Side-chain recognition between a minibinder and a bacterial esterase

The target was the bacterial pimeloyl-[acyl-carrier protein] methyl ester esterase: MTNAAVWFSVSGDGEPLVALHPGGTDSRAMEPLLAELADYRRILIDRPGHGRSADSAGPWCFEDMADVIAGVLEELGVDSAHVVGWSDGAIVGLQLALRRPELVRSLVFGAGVFHHEGWRDGVLGGEPPDFMSDAYAEVSPDGRDHWRVVVAKSAALHAVAPTVSTTDLAHLVMPVLVVAGDDDEVRIEHLIEMFEALPDGELAILPRATHGALIEKPDLLARLIRDLHHPAGNGLAPIRRE

The starting design was a minibinder of 68 residues: EESDADFSLKKQEIDEEDGTASALFYNKKKKEDVDGTDPKIRETKNGNLIATFTIGDFERTVGYKKLD

Predicted starting complex, target first:
Amino acid sequence: MTNAAVWFSVSGDGEPLVALHPGGTDSRAMEPLLAELADYRRILIDRPGHGRSADSAGPWCFEDMADVIAGVLEELGVDSAHVVGWSDGAIVGLQLALRRPELVRSLVFGAGVFHHEGWRDGVLGGEPPDFMSDAYAEVSPDGRDHWRVVVAKSAALHAVAPTVSTTDLAHLVMPVLVVAGDDDEVRIEHLIEMFEALPDGELAILPRATHGALIEKPDLLARLIRDLHHPAGNGLAPIRRE
Amino acid sequence: EESDADFSLKKQEIDEEDGTASALFYNKKKKEDVDGTDPKIRETKNGNLIATFTIGDFERTVGYKKLD
């Protein structure tokens, strides 16, 4: 019907950093974390069907969303960037890293799964809280009534995707931080499996943090992100990183 | 002292026909609305419009990329 368009914003100067928001939200959810990273050139993108971006036709696919992210970087003349993704945004970031590794300087894989069976039992489904639909209605070009459509698309997506394998993960040569809360929606053993498959991986399980760690502990996350980007070395007595 | 990150975008408009743009921000430190000023509109290689606004001593670029 209308031509779909994807919203983006760029702020600041410095190393380019793309922020990829959780499902059911938009780039506003990334703002507390990005406030701790103000010295980066921060690139915010609302994915199709989220926030200020119109929905795309047909079912959602993480790979298609990653290709949209790549297209935005191309429009901005960005040769490569650090990528920080949370929840579904982490999964899109993972797909971007697999499909376009040359665009991804590093990946923060926050509170995501590399396979859809990695979510804890019972965390998928249910009705999203009213604050999510209200936030969607405030800015969406598709209007409030389309919220039920994007919720259904999200549920359909999560039923079958992602399906990345540990063999696929072993191809990621860029630095990757796997991070989640200790009271998060992802199985911790799933994240350990991911970490062990990564050629240049880091792992952080944050104490007293939920799926909302973006809001709960943005300063701690920012510190871990900076250390990923600018490591001081391998420590006093490394076992794995030699 | 103000940081770029103290300003969050509330509303924006880029009018393709008129070649005009406006944006409203919220200054989280002063707790007040601030208009973006001096909009500079440009067209990308692929015909998408983007606008760069001045907010105090900072700049903010916003835009849309049409999906294929």

The site centred on the target strand from Ala5 to Ser11, flanked by loops and by helices bearing Ala35 and Val68 to Leu76. The binder's sixth strand paired with this target strand through backbone hydrogen bonds. All structures and outcomes described here were computed, and none was measured.

Changing binder Lys65 to Gln was predicted to weaken binding. Both residues, in the pairing strand, bonded through the backbone to target Val6 and lay against Gly71, Val72 and Glu75. Gln added a hydrogen bond to the Val72 backbone, while binder Thr61 lost one to target Ser9. These contacts did not clearly explain the result.

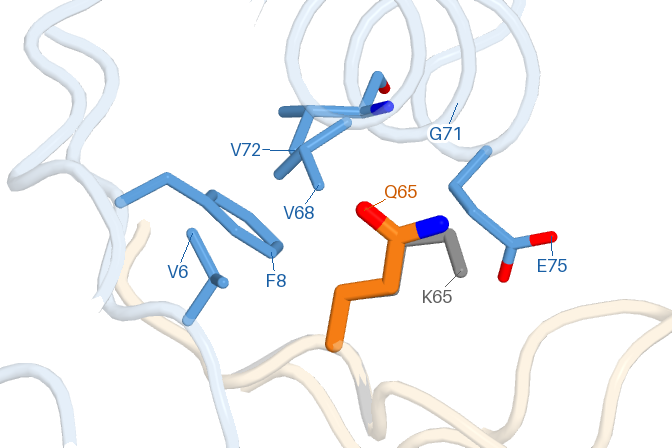
Lys65 to Gln near target Val6, Gly71, Val72 and Glu75, with the old side chain gray, the new one orange and target residues blue. Here and below, any dashes link polar atoms that lie close in one sampled model; the text follows the consensus of the predictions, so the two can differ.

Substituting binder Arg60 to His, in the same strand, was predicted to strengthen binding. Arg had hydrogen-bonded to target Ser11 but also brought its positive charge close to target Arg42. The shorter, largely neutral His rested against Ser9. Relief of the repulsion may have outweighed the loss of the Ser11 bond and of the bond from binder Thr61 to Ser9. His60 was carried forward.

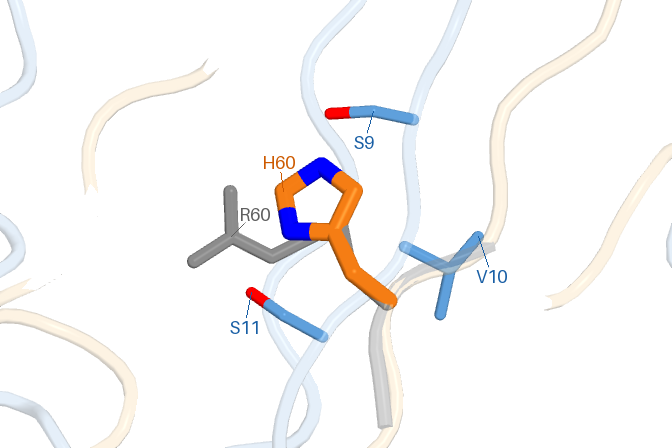
Arg60 to His beside target Ser9, Val10 and Ser11.

The loop substitution Asp4 to Glu was predicted to weaken binding relative to the best design so far. Glu preserved the salt bridge with target Arg42 and the hydrogen bond to the Gly12 backbone, and also touched Ser11. Binder His60, however, lost contact with target Ser9. The longer side chain may have been harder to accommodate here.

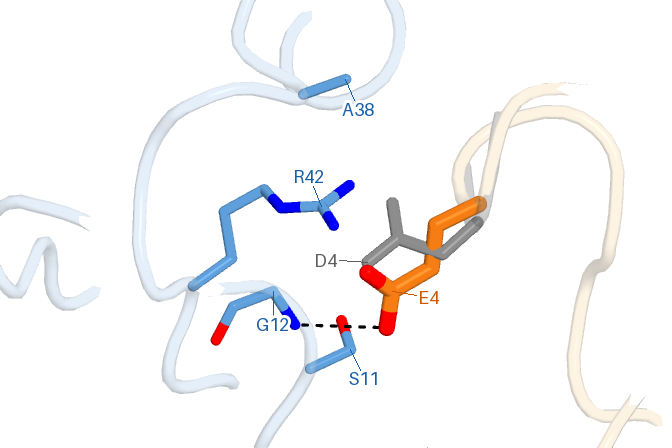
Asp4 to Glu among target Ser11, Gly12, Ala38 and Arg42.

Weaker binding was predicted for binder Tyr64 to Phe. Either ring, projecting from the pairing strand, lay against target Ala5 and Trp7. The hydroxyl that distinguishes Tyr had no evident bonding partner on the target, so the contacts left the difference unexplained.

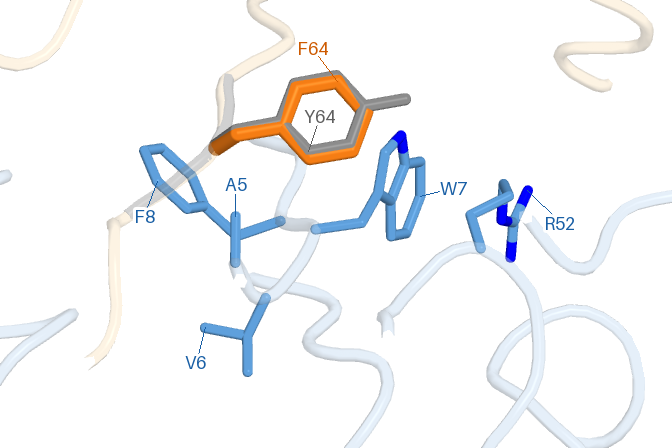
Tyr64 to Phe next to target Ala5, Trp7 and Arg52.

The variant with binder Ala5 to Phe was predicted to weaken binding greatly. The small loop residue had touched target Ala35, and the ring reached Leu34 and Arg42 as well. Along the pairing strand, binder Val62 gained contact with target Ser9 as His60 lost it. The added bulk probably disturbed the fit despite touching more of the target.

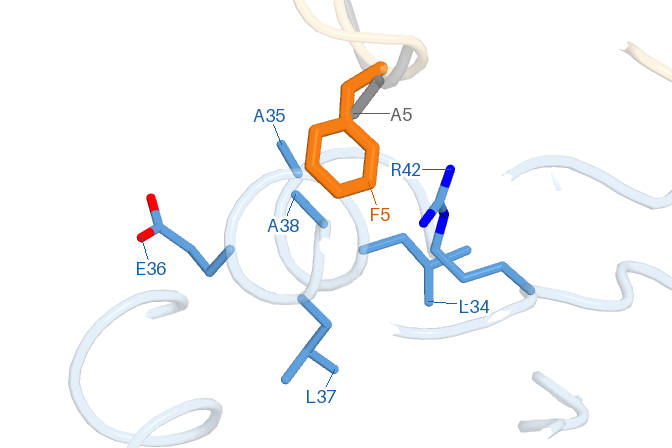
Ala5 to Phe near target Leu34, Ala35 and Arg42.

Changing binder Asp4 to Asn was predicted to strengthen binding. The salt bridge with target Arg42 became a neutral hydrogen bond, and the loop residue bonded to the backbone of Ala38 in place of Gly12. Binder His60 shifted from target Ser9 to Ser11. Unlike a carboxylate, an amide can donate hydrogen bonds as well as accept them, which may have suited this mixture of partners. Asn4 joined His60 in the best design so far.

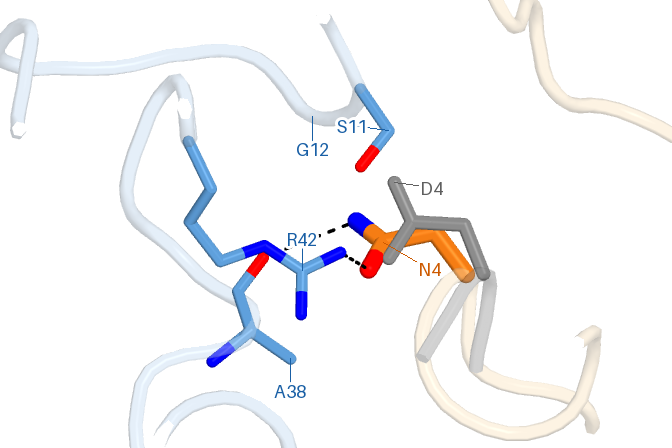
Asp4 to Asn with target Gly12, Ala38 and Arg42.

A large predicted weakening of binding followed binder Leu67 to His. Just beyond the pairing strand, Leu had made a backbone hydrogen bond to target Ala4 and nestled among Ala4, Val6, Pro48, Ser56 and Val68. The variant could not be placed reliably on the target. A polar imidazole was presumably a poor match for this mostly nonpolar hollow.

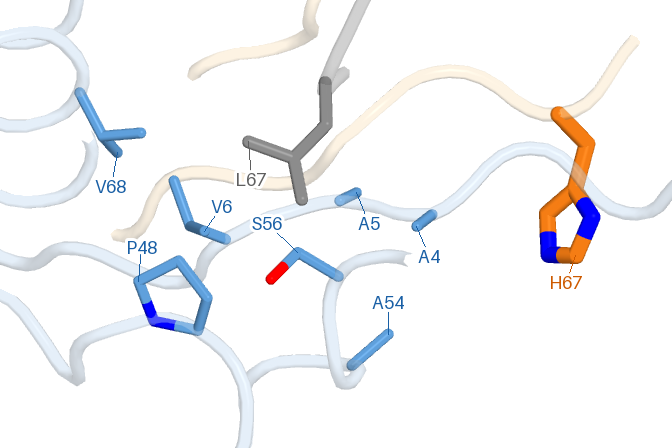
Leu67 to His, overlaid on the earlier design's pose, among target Ala4, Val6, Pro48, Ser56 and Val68.

Binder Lys66 to Asn was also predicted to weaken binding sharply. Lys, at the end of the pairing strand, had only grazed target Ala4 and Ala5, yet the Asn variant had no dependable modelled position on the target. Direct contacts could not account for this. Asn tends to favor strands less than Lys does, and may have unsettled the local backbone.

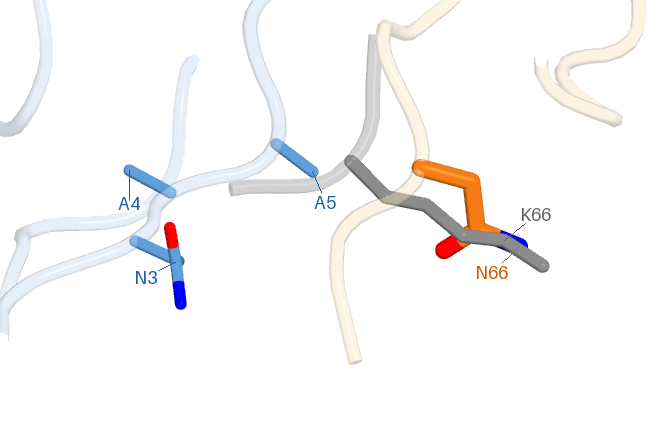
Lys66 to Asn beside target Asn3, Ala4 and Ala5.

In the binder's first strand, Gln12 to Asp was predicted to strengthen binding. Gln had bonded to target Trp7 in the starting design, but by this stage only brushed Trp7 and Arg52. Asp restored a hydrogen bond to Trp7, plausibly because a short carboxylate is a good acceptor for the indole NH. Asp12 was retained alongside Asn4 and His60.

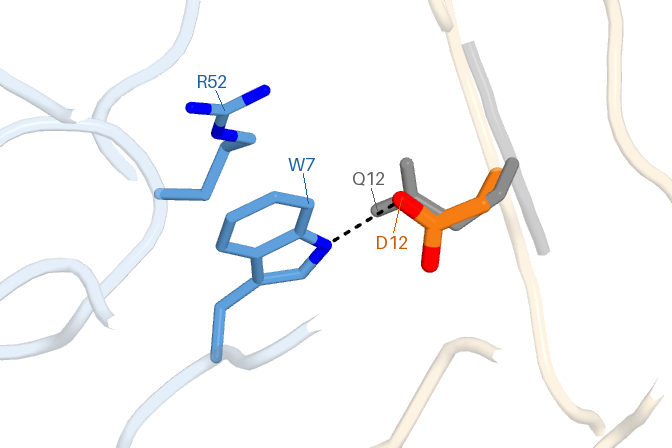
Gln12 to Asp facing target Trp7 and Arg52.

Binder Tyr64 to Leu was predicted to weaken binding against this updated design. Leu still met target Ala5 and Trp7, although elsewhere binder Lys45 no longer rested against target Glu74. Since Phe had also fallen short, neither hydrophobicity nor an aromatic ring alone seemed able to replace Tyr.

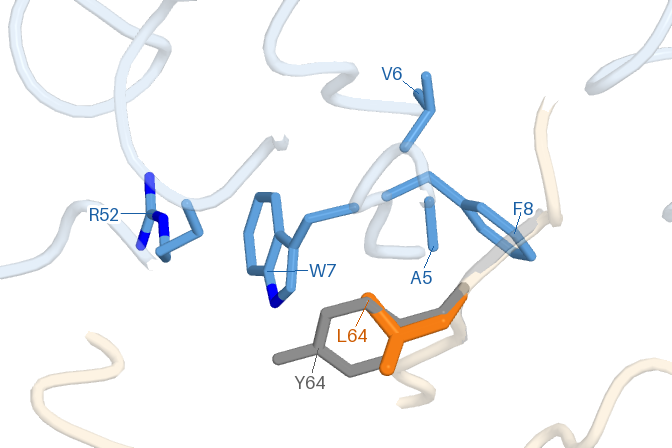
Tyr64 to Leu near target Ala5, Trp7 and Arg52.

Binding was predicted to weaken markedly with binder Gly63 to Val. Gly, in the middle of the pairing strand, had formed a backbone hydrogen bond with target Phe8. With Val, the arrangement of the complex became uncertain. A branched side chain probably crowded Phe8 and prevented the strands from approaching closely.

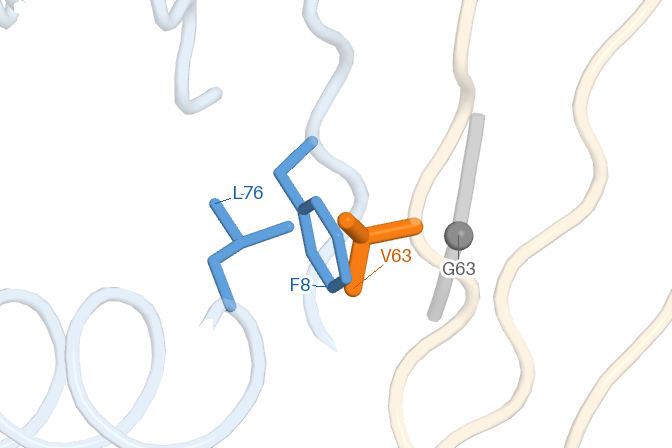
Gly63 to Val, overlaid on the earlier design's pose, beside target Phe8 and Leu76.

Shortening binder Ile50 to Ala was predicted to weaken binding. From the fifth strand, Ile had reached the ring of target Phe8, whereas Ala made no consistent contact with the target. The substitution probably left part of that hydrophobic surface uncovered.

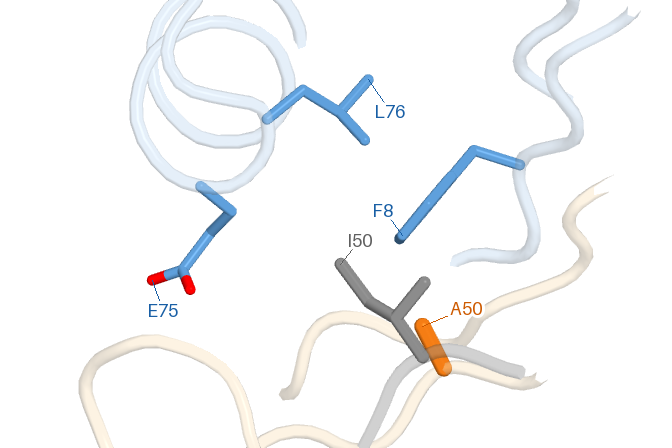
Ile50 to Ala near target Phe8, Glu75 and Leu76.

For binder Asn4 to Phe, the prediction was weaker binding. The ring spread across target Ser11, Gly12, Ala38 and Arg42 but gave up the hydrogen bonds to Ala38 and Arg42. Binder Ala5 also drew away from target Ala35, and binder Lys45 from target Glu74. Taken with Asp and Glu, this suggested a preference for a compact, neutral, polar side chain.

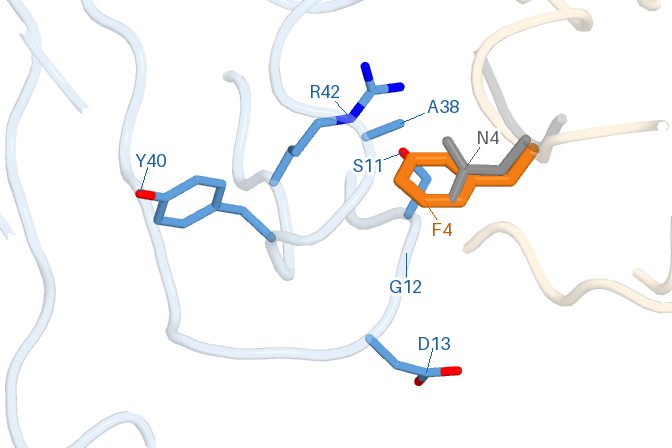
Asn4 to Phe among target Ser11, Gly12, Ala38 and Arg42.

Binder Lys66 to Arg was predicted to leave binding essentially unchanged. Like Lys, Arg only skimmed target Ala4 and Ala5. The contrast with Asn suggested that length, positive charge or compatibility with a strand mattered here more than direct contact.

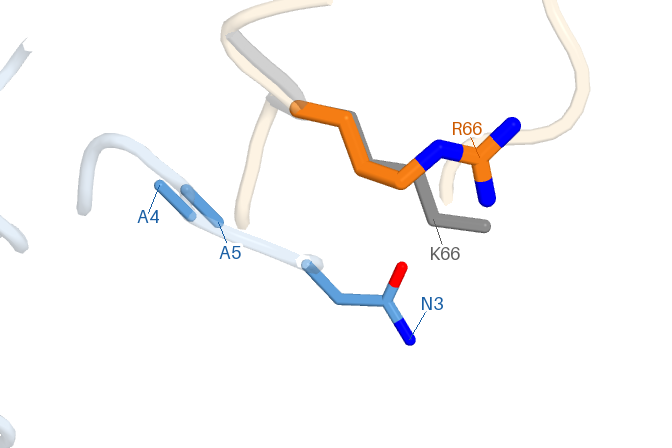
Lys66 to Arg beside target Asn3, Ala4 and Ala5.

Predicted binding stayed about the same with binder Lys65 to Ser, and Lys was kept. Ser maintained the backbone bond to target Val6 and touched Phe8 in place of Gly71, Val72 and Glu75, while binder Lys45 ceased to lean against target Glu74. Neither the length nor the charge of Lys therefore appeared essential, so their loss could not simply explain the earlier result with Gln.

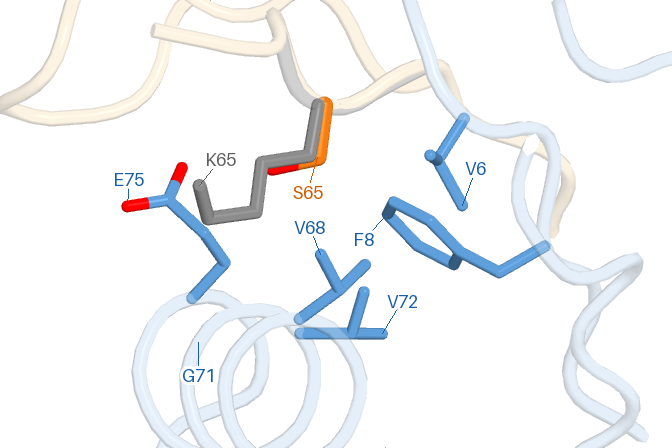
Lys65 to Ser near target Val6, Phe8, Gly71, Val72 and Glu75.

Binder Gly63 to Leu was predicted to weaken binding severely. Where Gly had paired with the backbone of target Phe8, Leu left the binder without a convincing placement. Leu branches farther from the backbone than Val yet fared similarly, suggesting a general lack of room.

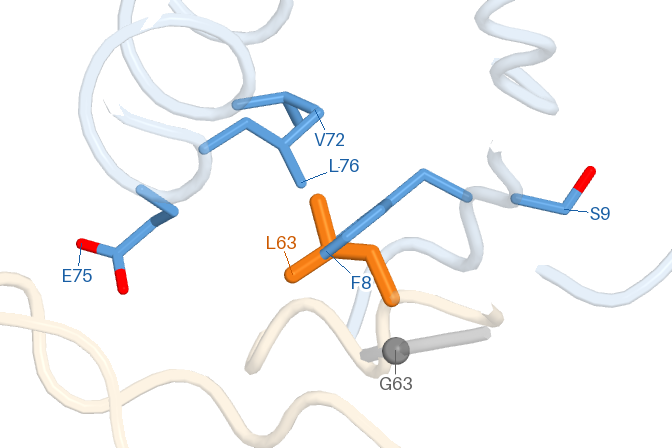
Gly63 to Leu, overlaid on the earlier design's pose, near target Phe8, Val72 and Leu76.

The best design overall combined Asp4 to Asn, Gln12 to Asp and Arg60 to His. It had a confidently modelled interface and was predicted to bind far more strongly than the starting design. Its sequence was: EESNADFSLKKDEIDEEDGTASALFYNKKKKEDVDGTDPKIRETKNGNLIATFTIGDFEHTVGYKKLD

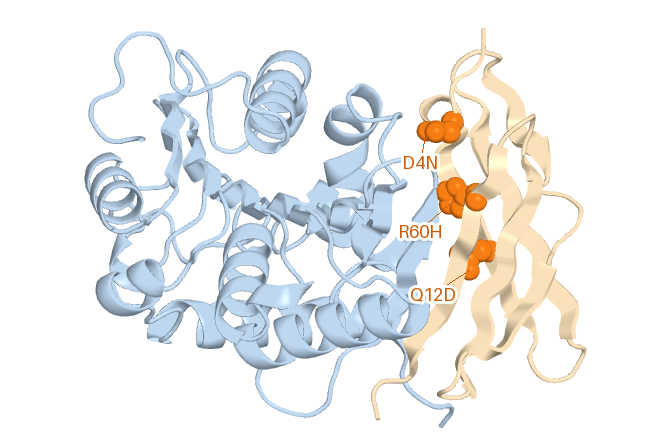
The final complex, with the target pale blue, the binder pale orange and the side chains that differ from the start as orange spheres.

For this target, the predictions favored a closely paired strand, with binder Thr61, Gly63, Lys65 and Leu67 bonded through the backbone to target Val10, Phe8, Val6 and Ala4. Around it, they favored Gly at binder position 63, hydrophobic Ile50 against target Phe8, Tyr64 against target Trp7, and nonpolar Leu67 in the hollow by target Val6 and Val68. Binder position 65 accepted Lys or Ser, and position 66 accepted Lys or Arg.

At the edges, the predictions favored a small residue at binder position 5, the neutral amide Asn4 and largely uncharged His60 toward the target's Arg42 region, and the acceptor Asp12 facing target Trp7. Binder Thr44, Asn46 and Asn48 hydrogen-bonded to target Glu75, and binder Lys45 formed a salt bridge with target Glu74, although none of these was varied. The models argued against bulk at binder positions 4, 5 and 63, Arg at 60, Gln at 65, Asn at 66 and His at 67, and showed that added contact need not mean stronger predicted binding.